Side-chain recognition between an antibody Fv and an archaeal Roadblock/LC7 protein

The target is a Roadblock/LC7 domain-containing protein from a Nitrosopumilaceae archaeon.

Target sequence: MLSLLPAQITETLDKECAKWLKRSNVIFIRVLNPLGRPVSGGFKDKAPKMSKEREKTLFSQLRLDSTMRKEFNEYLGELDYTIAKRKKMTVISVPITDYLVVVAVKNEENAKKLAEKLIIKFGKIFA

Starting Fv, numbered sequentially along each chain: VH: QVQLVESGGGVVQPGRSLRLSCAASGFTFSNYNMHWVRQAPGKGLEWVAVMFSYGQTIDYVDSVKGRFTISRDNSKNTLYLQMNRLRAEDTAVYYCARSIFEVRRSKSPFLFPGMDVWGQGTTVTVSS VL: DIQMTQSPSSLSASVGDRVTITCRASQGVVKLLGWYQQKPGKAPKRLIYAASRLASGVPSRFSGSGSGTEFTLTISSVQPEDFVTYYCLQDFDTPETFGGGTKVEIK

Modelled complex:
């Protein structure tokens, strides 16, 4: 059974996600629970339109992909992040505890640096 | 034995520059975040700057932005603080310190132990 | 920036007393609050990290509690070597910020 996040943690996640959404090149940020359901974040107002069902599918797939990659942590070391470069955007996924932080950005020249900033900030929130 | 040793402090006139060094030994330097913290005579501690090991992310306290530059040379296990356009209010003992994210396999993969090892400090005096 | 208000700025105590020092953050820092001890002429020494975790080699008379915006360092029975200065530090956000310090003096 998934435990609910404490209200203080959820509030801190919401504030941090709001800061990320103010960045000019961010399309969306989401914090996903172990079932792939969003617990924080959202889309920027001008983000590409996608049905609610397509959003759920996308996030479920990202959650599953992250979970499958953790299987090899014992042999390859802990998974820090993944970066998926697409024609329209770059999707950065950062597993922290049993949660997944996902950010989509346009025209990003330094996705590695963004991933590392996500690890530091969200790692501190879940500490 | 984990050790940090600062050097490069001295007496300088306002407007001049100094470069502080912090020599690290006894640990894998490139894995650690490195900080500068200062303490003016008779005053409390003031955090000055950090360079995170992860991504080489840098930040400073506002009063030194544009004047101070933190850098590191992992091949020499040395942290630097270049201090330009020094002011009287920069007079302080300058400490370097390390911190790290601890990765655990259990429920909480990250732990932030704070600044666990500090140097002995080097004194910077800015006066006419 | 997150401001840390540490109180009291000084206090007097006798050996064996229970001492309590408080830090209040201007915004929530979760549990990313450390306590540091500084003896005159020496570098600070970490006592407590993550609000409540005792650093290695630190006597068990030191304890920390709190989360969010209010934090407490407690010394259960003050010893002669504890009459020094203490600082809290939030390391949730940069710039990291110290409290103003508390000097513990012998009565």
């Amino acid at each position: 059974m998934l435990s609910l996040l404490p209200a203080q943690i959820t509030e801190t996640l919401d504030k941090e996600c709001a800061k990320w959404l103010k960045r000019s090149n961010v399309i969306f940020i989401r914090v996903l629970n172990p079932l792939g359901r969003p617990v924080s974040g959202g889309f920027k107002d001008k983000a590409p339109k996608m049905s609610k069902e397509r959003e759920k599918t996308l996030f479920s797939q990202l959650r599953l992909d992250s979970t499958m990659r953790k299987e090899f942590n014992e042999y390859l070391g802990e998974l820090d992040y993944t970066i998926a470069k697409r024609k329209k955007m770059t999707v950065i996924s950062v597993p922290i505890t049993d949660y997944l932080v996902v950010v989509a950005v346009k025209n990003e020249e330094n996705a590695k640096k963004l991933a590392e900033k996500l690890i530091i900030k969200f790692g501190k929130i879940f500490a | 034995q984990v050790q940090l040793v600062e050097s490069g402090g001295g007496v300088v006139q306002p407007g001049r520059s100094l470069r502080l060094s912090c020599a690290a030994s006894g640990f894998t330097f490139s894995n650690y975040n490195m900080h500068w913290v200062r303490q003016a005579p008779g005053k409390g501690l003031e955090w000055v700057a950090v360079m995170f090991s992860y991504g080489q992310t840098i930040d400073y306290v506002d009063s030194v932005k544009g004047r101070f530059t933190i850098s590191r040379d992992n091949s020499k296990n040395t942290l630097y603080l270049q201090m330009n356009r020094l002011r009287a209010e920069d007079t302080a003992v300058y400490y370097c310190a390390r911190s790290i994210f601890e990765v655990r396999r259990s429920k909480s993969p990250f732990l932030f132990p704070g600044m666990d090892v500090w140097g002995q400090g080097t004194t910077v005096t800015v006066s006419s | 920036d997150i401001q840390m208000t540490q109180s009291p700025s000084s206090l007097s105590a006798s050996v064996g007393d229970r001492v309590t020092i408080t830090c209040r953050a201007s915004q929530g820092v979760v549990k990313l609050l450390g306590w540091y001890q500084q003896k005159p002429g020496k570098a600070p020494k970490r006592l407590i990290y993550a609000a409540s975790r005792l650093a290695s080699g630190v006597p068990s008379r030191f304890s920390g509690s709190g989360s969010g915006t209010e934090f407490t360092l407690t010394i259960s029975s003050v010893q002669p070597e504890d009459f020094v200065t203490y600082y809290c530090l939030q390391d949730f956000d940069t710039p990291e910020t110290f409290g103003g310090g508390t000097k513990v003096e012998i009565k």

All structures and binding outcomes described here come from computation, and none from experiment.

The first mutant combines heavy Phe101His, heavy Pro109Ile and light Asp93Gly. In the starting design, heavy Phe101 rests against target Ile120, heavy Pro109 lies on target Thr97, and light Asp93 forms salt bridges with target Lys19 and Lys121. Predicted affinity decreases sharply, and the starting design remains the current lead. The complex cannot be modelled reliably. A more polar ring, the loss of proline's rigidity and the removal of a paired charge could each contribute.

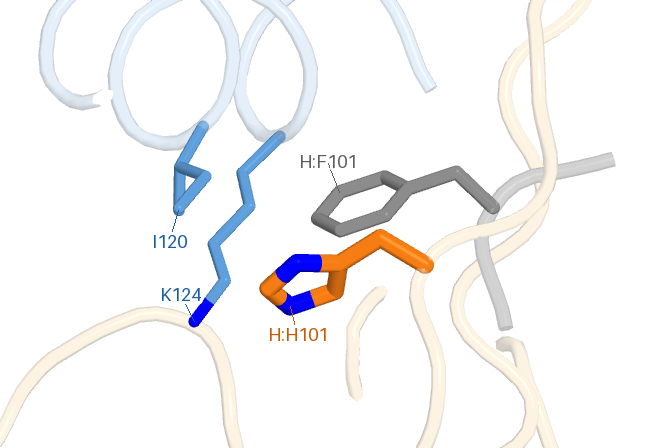
Heavy Phe101His with target Ile120 and Lys124, showing the old side chain in gray, the new one in orange and target residues in blue. Dashes in these pictures mark polar contacts in a single prediction; the text follows the consensus of the predictions, so the two can differ.

Heavy Phe52Leu, Ser108Asp and Phe112Glu are tried together. Heavy Phe52 contacts target Ile120, heavy Ser108 grazes target Phe126 and Ala127, and heavy Phe112 covers target Gly123, Lys124 and Ala127. The mutant underperforms in silico and is set aside. Its placement on the target is uncertain. Bringing carboxylates to a largely nonpolar surface may be costly, although the smaller side chain at heavy 52 could also matter.

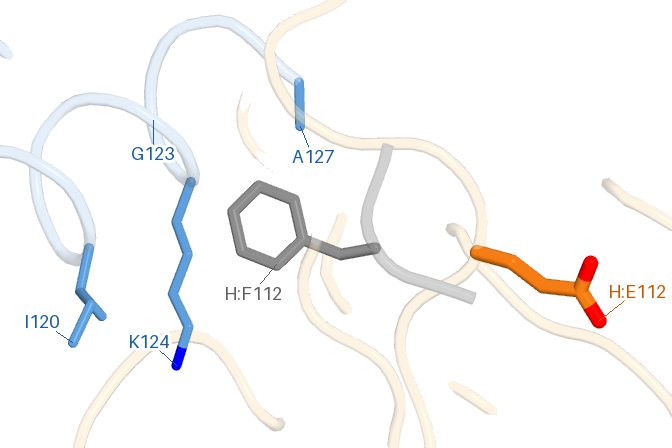
Heavy Phe112Glu with target Ile120, Gly123, Lys124 and Ala127.

Heavy Thr57Ile changes a CDR-H2 residue that only brushes target Lys113 and Lys117. Predicted affinity increases, and this mutant becomes the current lead. The isoleucine settles against both lysines and reaches target Ile120. Heavy Tyr54 also gains contact with that residue, and heavy Gly55 makes a backbone hydrogen bond to target Lys113. Lysine carries its charge at the end of a hydrocarbon stem, so these helical residues probably offer a nonpolar surface that suits isoleucine better than threonine.

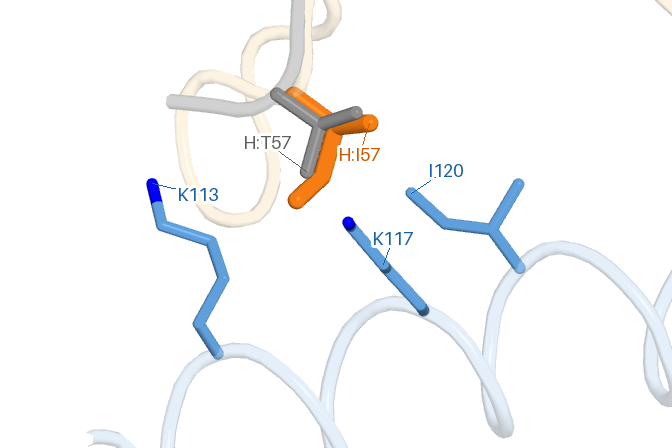
Heavy Thr57Ile with target Lys113, Lys117 and Ile120.

Another mutant joins heavy Ile57Thr, heavy Ser106Arg and light Val30Trp. Heavy Ile57 holds the contacts just described, heavy Ser106 has no lasting contact, and light Val30 touches target Ile9. The combination is predicted to be very harmful and is dropped. No dependable binding geometry emerges. Reverting heavy 57 presumably gives back the earlier gain, while the bulky tryptophan or the added positive charge may cost more.

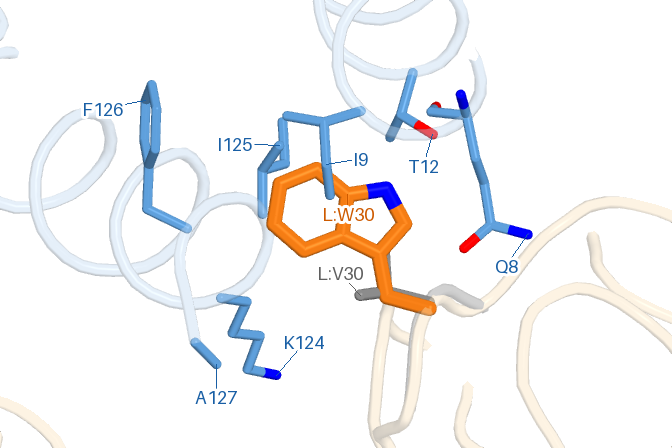
Light Val30Trp, overlaid on the earlier design's pose, with target Gln8, Ile9, Thr12 and Lys124 through Ala127.

Heavy Phe112Leu is paired with light Val30Gly and light Asp93Leu. In the current lead, the original residues respectively meet target Lys124, touch target Ile9, and pair with target Lys19 and Lys121. This mutant underperforms in silico by a wide margin and is not kept. With the modelled complex again unreliable, the loss of packing and the loss of salt bridges are both plausible causes.

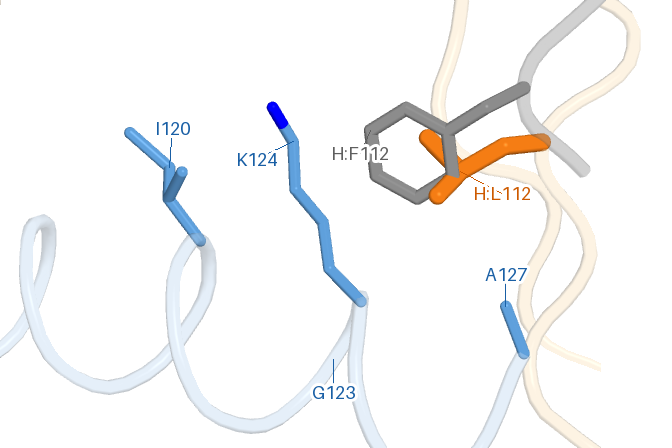
Heavy Phe112Leu with target Ile120, Gly123, Lys124 and Ala127.

Heavy Phe112Leu is then made alone, replacing the ring that lies along target Lys124. The swap is predicted to be harmless but brings no gain, so phenylalanine stays. Leucine keeps the same contact, suggesting that an aliphatic group serves as well as an aromatic one. The preceding loss therefore probably involves one or both light-chain swaps.

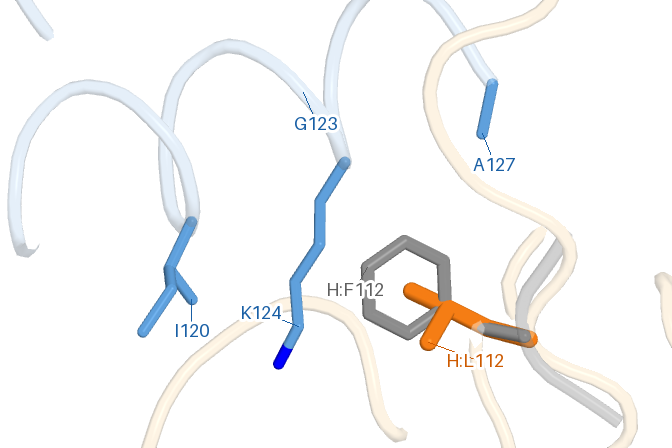
The single swap heavy Phe112Leu with target Ile120, Gly123, Lys124 and Ala127.

Heavy Phe110Ala removes a CDR-H3 ring that sits on target Ile119 and Gly123. Predicted affinity is essentially unchanged, as is the current lead. Alanine merely skims target Ala127, while heavy Tyr54 loses target Ile120 and heavy Pro109 loses target Thr97. Meanwhile, light Val30 gains target Thr12, and light Ser67 hydrogen-bonds to target Gln8. These gains may offset the losses, or the ring may simply contribute little.

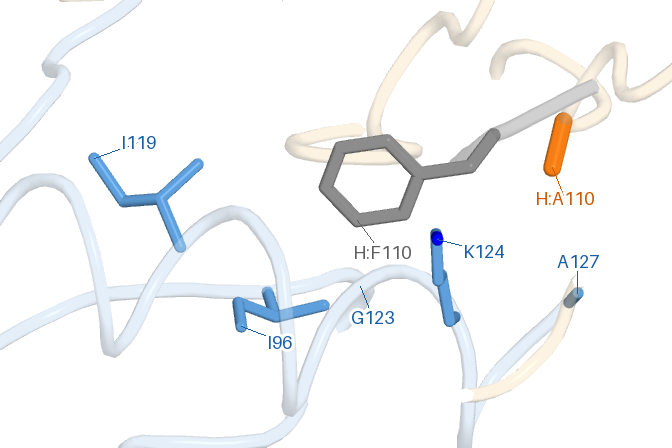
Heavy Phe110Ala with target Ile96, Ile119, Gly123, Lys124 and Ala127.

Heavy Ile57Leu, heavy Phe101Met and light Phe92Arg come next. Both heavy residues touch target Ile120, with heavy Ile57 also on target Lys113 and Lys117. Light Phe92, in CDR-L3, contacts target Thr12, Lys121, Lys124 and Ile125, and makes a backbone hydrogen bond to target Lys121. Predicted affinity decreases, and the swaps are discarded. The leucine keeps its lysine contacts but loses target Ile120, and the methionine shifts to target Ile119. The arginine retains only target Thr12 and comes near the like charge of target Lys19. CDR-H2 also loses hydrogen bonds to target Asp80 and Lys113. Poorer packing and charge repulsion may both be responsible.

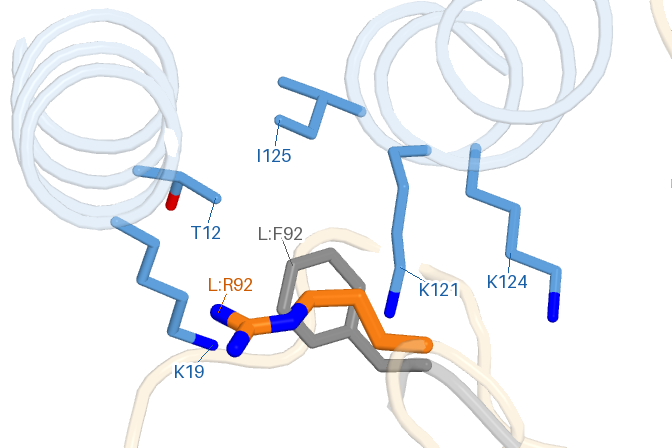
Light Phe92Arg with target Thr12, Lys19, Lys121, Lys124 and Ile125.

Heavy Gln56Met alters a residue in marginal contact with target Lys113. The mutant performs about as well as the current lead in silico and is not adopted. Methionine finds no stable partner, which suggests a peripheral position. Heavy Gly55 loses its hydrogen bond to target Lys113 and heavy Ile57 slips off target Ile120, both without evident cost.

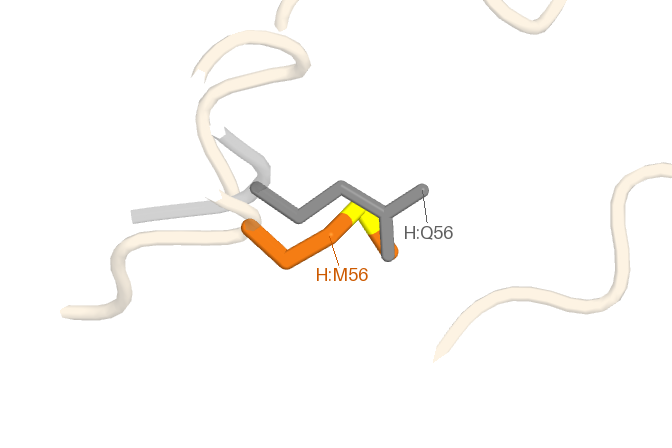
Heavy Gln56Met, with no target residue close enough to be drawn.

Light Val30Leu lengthens the CDR-L1 side chain that touches target Ile9. The swap is predicted to be helpful and enters the current lead. Leucine spans target Gln8, Ile9, Thr12 and Ile125, and heavy Phe110 picks up target Ala127. The extra carbon probably lets it cover a partly hydrophobic patch where helices from the two ends of the target meet.

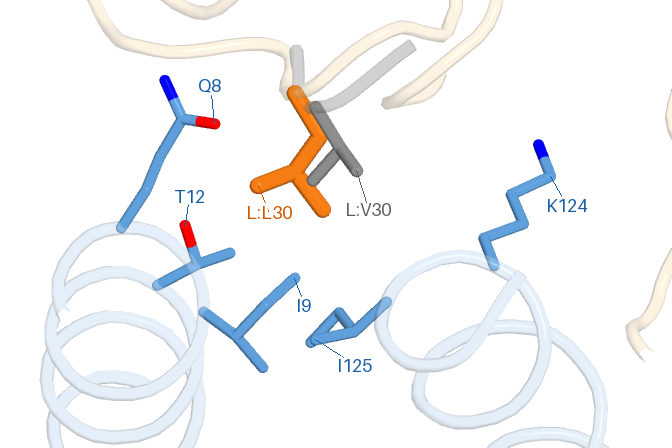
Light Val30Leu with target Gln8, Ile9, Thr12, Lys124 and Ile125.

Heavy Phe110Trp enlarges a ring that now contacts target Ile96, Thr97, Gly123 and Ala127. Predicted affinity holds about level, and phenylalanine is retained. Tryptophan keeps only target Ile96 and Gly123. Since alanine also makes little difference, this position appears insensitive to side-chain size.

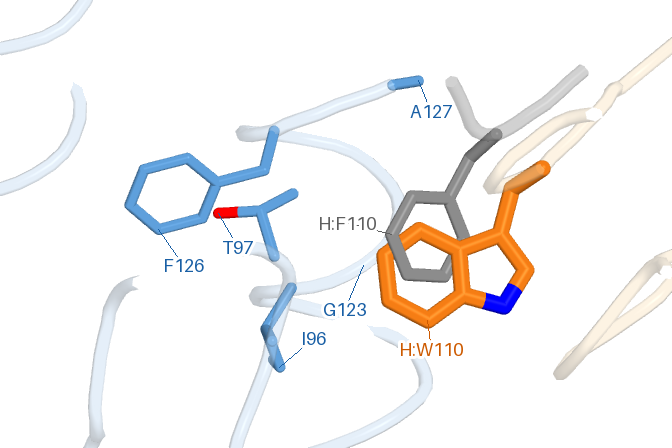
Heavy Phe110Trp with target Ile96, Thr97, Gly123, Phe126 and Ala127.

Light Phe92Ser replaces the ring lying against target Thr12, Lys121 and Ile125, at the residue whose backbone bonds to target Lys121. The mutant underperforms in silico, leaving the current lead in place. Serine gives up these contacts and scarcely reaches target Lys124, while heavy Phe112 loses target Gly123 and Ala127. A small polar group probably provides too little hydrophobic cover here.

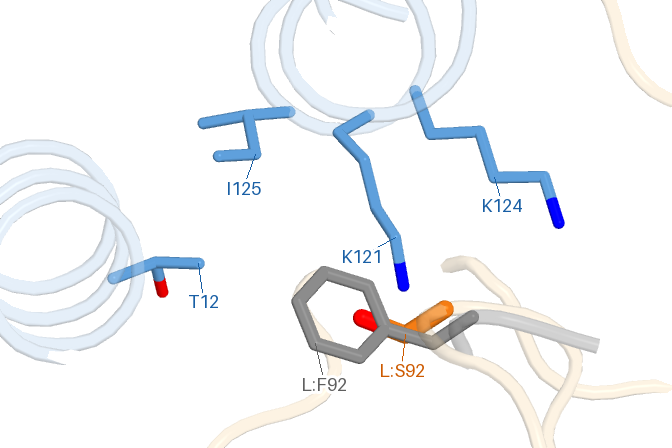
Light Phe92Ser with target Thr12, Lys121, Lys124 and Ile125.

Light Asp91Glu extends a residue that makes a backbone hydrogen bond to target Lys124. The swap is predicted to be neutral and is not carried forward. The bond persists, although heavy Tyr54 loses contact with target Ile120. A main-chain interaction would be expected to tolerate a slightly longer side chain of the same charge.

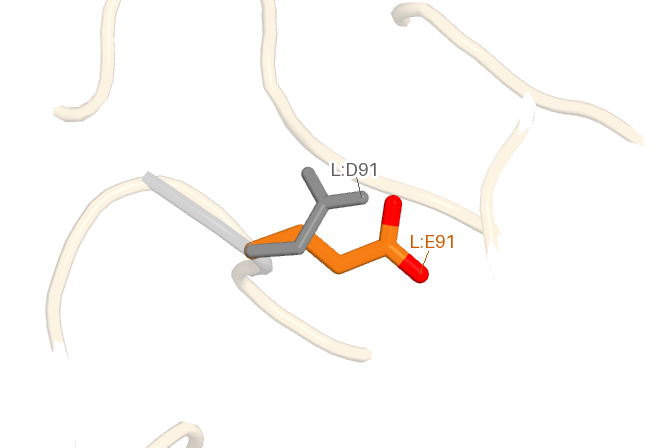
Light Asp91Glu, with no target residue close enough to be drawn.

A further mutant carries heavy Tyr54Ile, heavy Arg104Lys and light Phe92Leu. Heavy Tyr54 hydrogen-bonds to target Asp80 and lies against target Glu116, Ile119 and Ile120. Heavy Arg104 has no consistent partner, and light Phe92 contacts target Thr12, Lys121 and Ile125. The mutant outperforms the current lead in silico and takes its place with all three swaps. The isoleucine keeps target Glu116 and Ile120, the lysine stays unengaged, and the leucine touches only target Thr12. The hydrogen bonds to target Asp80 and Lys121 are gone. These sparser contacts do not explain the gain, and no single swap can be credited. Unlike serine or arginine, however, leucine preserves the hydrophobic character of light 92.

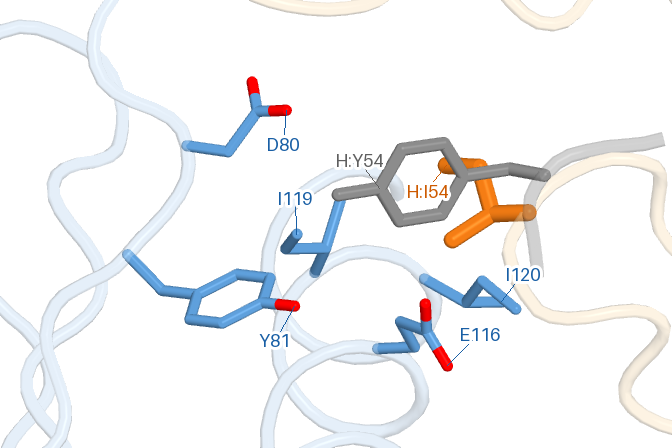
Heavy Tyr54Ile with target Asp80, Tyr81, Glu116, Ile119 and Ile120.

Heavy Ile57Ser shortens a side chain that now spans target Lys113, Glu116, Lys117 and Ile120. Predicted affinity decreases, so isoleucine stays. Serine makes only glancing contact with target Lys117 and Ile120. Together with the earlier threonine comparison, this suggests a preference for nonpolar bulk over a small hydroxyl-bearing group.

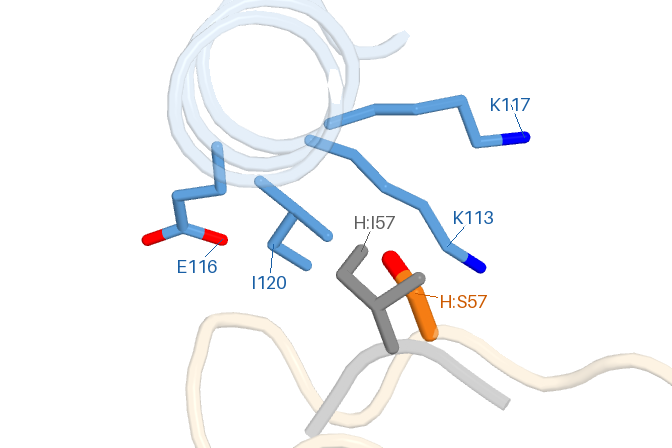
Heavy Ile57Ser with target Lys113, Glu116, Lys117 and Ile120.

Heavy Ile57Val, Phe110His and Phe112Leu are combined. Heavy Ile57 spans the same helical patch, heavy Phe110 meets target Ile96 and Gly123, and heavy Phe112 covers target Gly123, Lys124 and Ala127. The set is predicted to be harmless, with no advantage, and the current lead stands. Valine keeps target Lys117 and Ile120, histidine contacts target Gly123 and Ala127, and leucine holds target Lys124 and Ala127. Heavy Phe101 gains target Gly123 and Lys124, and heavy Val103 gains target Ile119. Valine may preserve enough of isoleucine's branched surface, with CDR-H3 making up any shortfall.

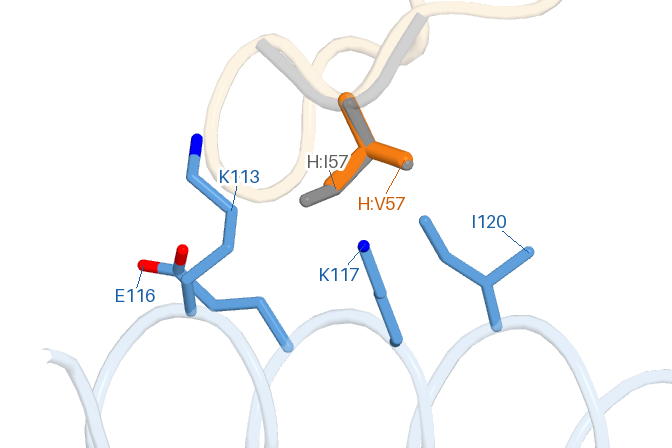
Heavy Ile57Val with target Lys113, Glu116, Lys117 and Ile120.

Light Asp91Arg reverses the charge of the residue whose backbone bonds to target Lys124. The swap is predicted to be harmful and is rejected. The bond survives and heavy Val103 gains target Ile119, so direct contacts do not account for the decline. Because glutamate is tolerated, a positive charge near this lysine-rich face is a possible cause, as is arginine's bulk.

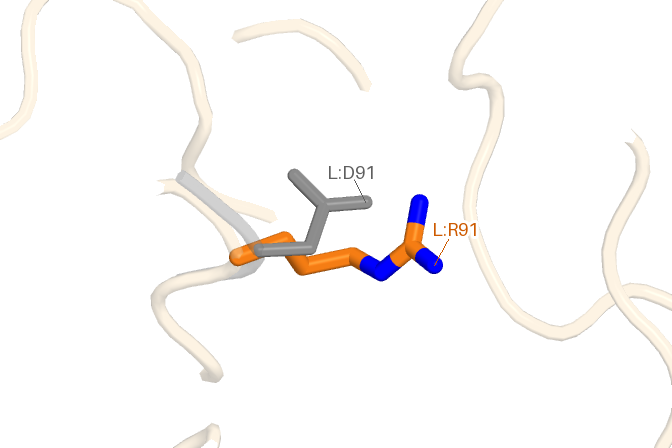
Light Asp91Arg, with no target residue close enough to be drawn.

The best design overall carries heavy Tyr54Ile, Thr57Ile and Arg104Lys with light Val30Leu and Phe92Leu. Its interface is modelled with confidence, and it far outperforms the starting design in silico.

Final sequence: VH: QVQLVESGGGVVQPGRSLRLSCAASGFTFSNYNMHWVRQAPGKGLEWVAVMFSIGQIIDYVDSVKGRFTISRDNSKNTLYLQMNRLRAEDTAVYYCARSIFEVKRSKSPFLFPGMDVWGQGTTVTVSS VL: DIQMTQSPSSLSASVGDRVTITCRASQGVLKLLGWYQQKPGKAPKRLIYAASRLASGVPSRFSGSGSGTEFTLTISSVQPEDFVTYYCLQDLDTPETFGGGTKVEIK

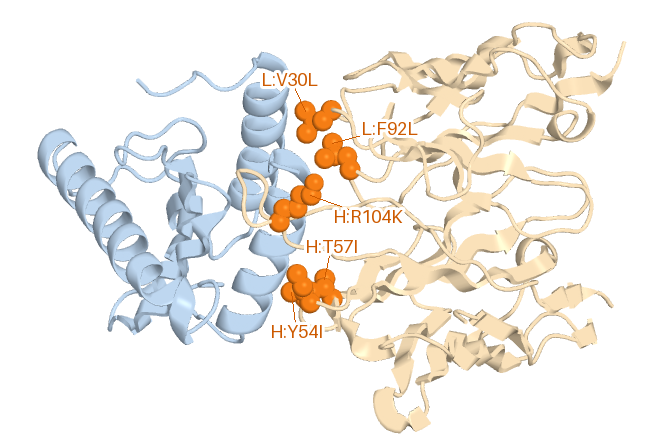
The whole final complex, with the target in pale blue, the binder in pale orange and the side chains that differ from the start as orange spheres.

For this target, the predictions favor medium-sized hydrophobic side chains laid against its helices. The clearest cases are isoleucine at heavy 57, across target Lys113, Glu116, Lys117 and Ile120, and leucine at light 30, across target Gln8, Ile9, Thr12 and Ile125. Heavy Phe52 and Ile54 add to the packing around target Ile120, although their separate contributions are unknown. Light 92 appears to need a hydrophobic residue such as phenylalanine or leucine. Heavy 112 accepts either against target Lys124, while heavy 56 and 110 offer little gain from the swaps tried.

The predictions also favor keeping CDR-L3 acidic, with aspartate or glutamate at light 91. Light Asp93 is worth retaining for its salt bridges to target Lys19 and Lys121, despite the nearby target Glu16, though it is only ever replaced alongside other swaps. Small polar residues at heavy 57 or light 92 and arginine at light 91 are best avoided. On the weaker evidence of combined mutants, so are arginine at light 92, glycine or tryptophan at light 30, and new acidic residues at heavy 108 and 112.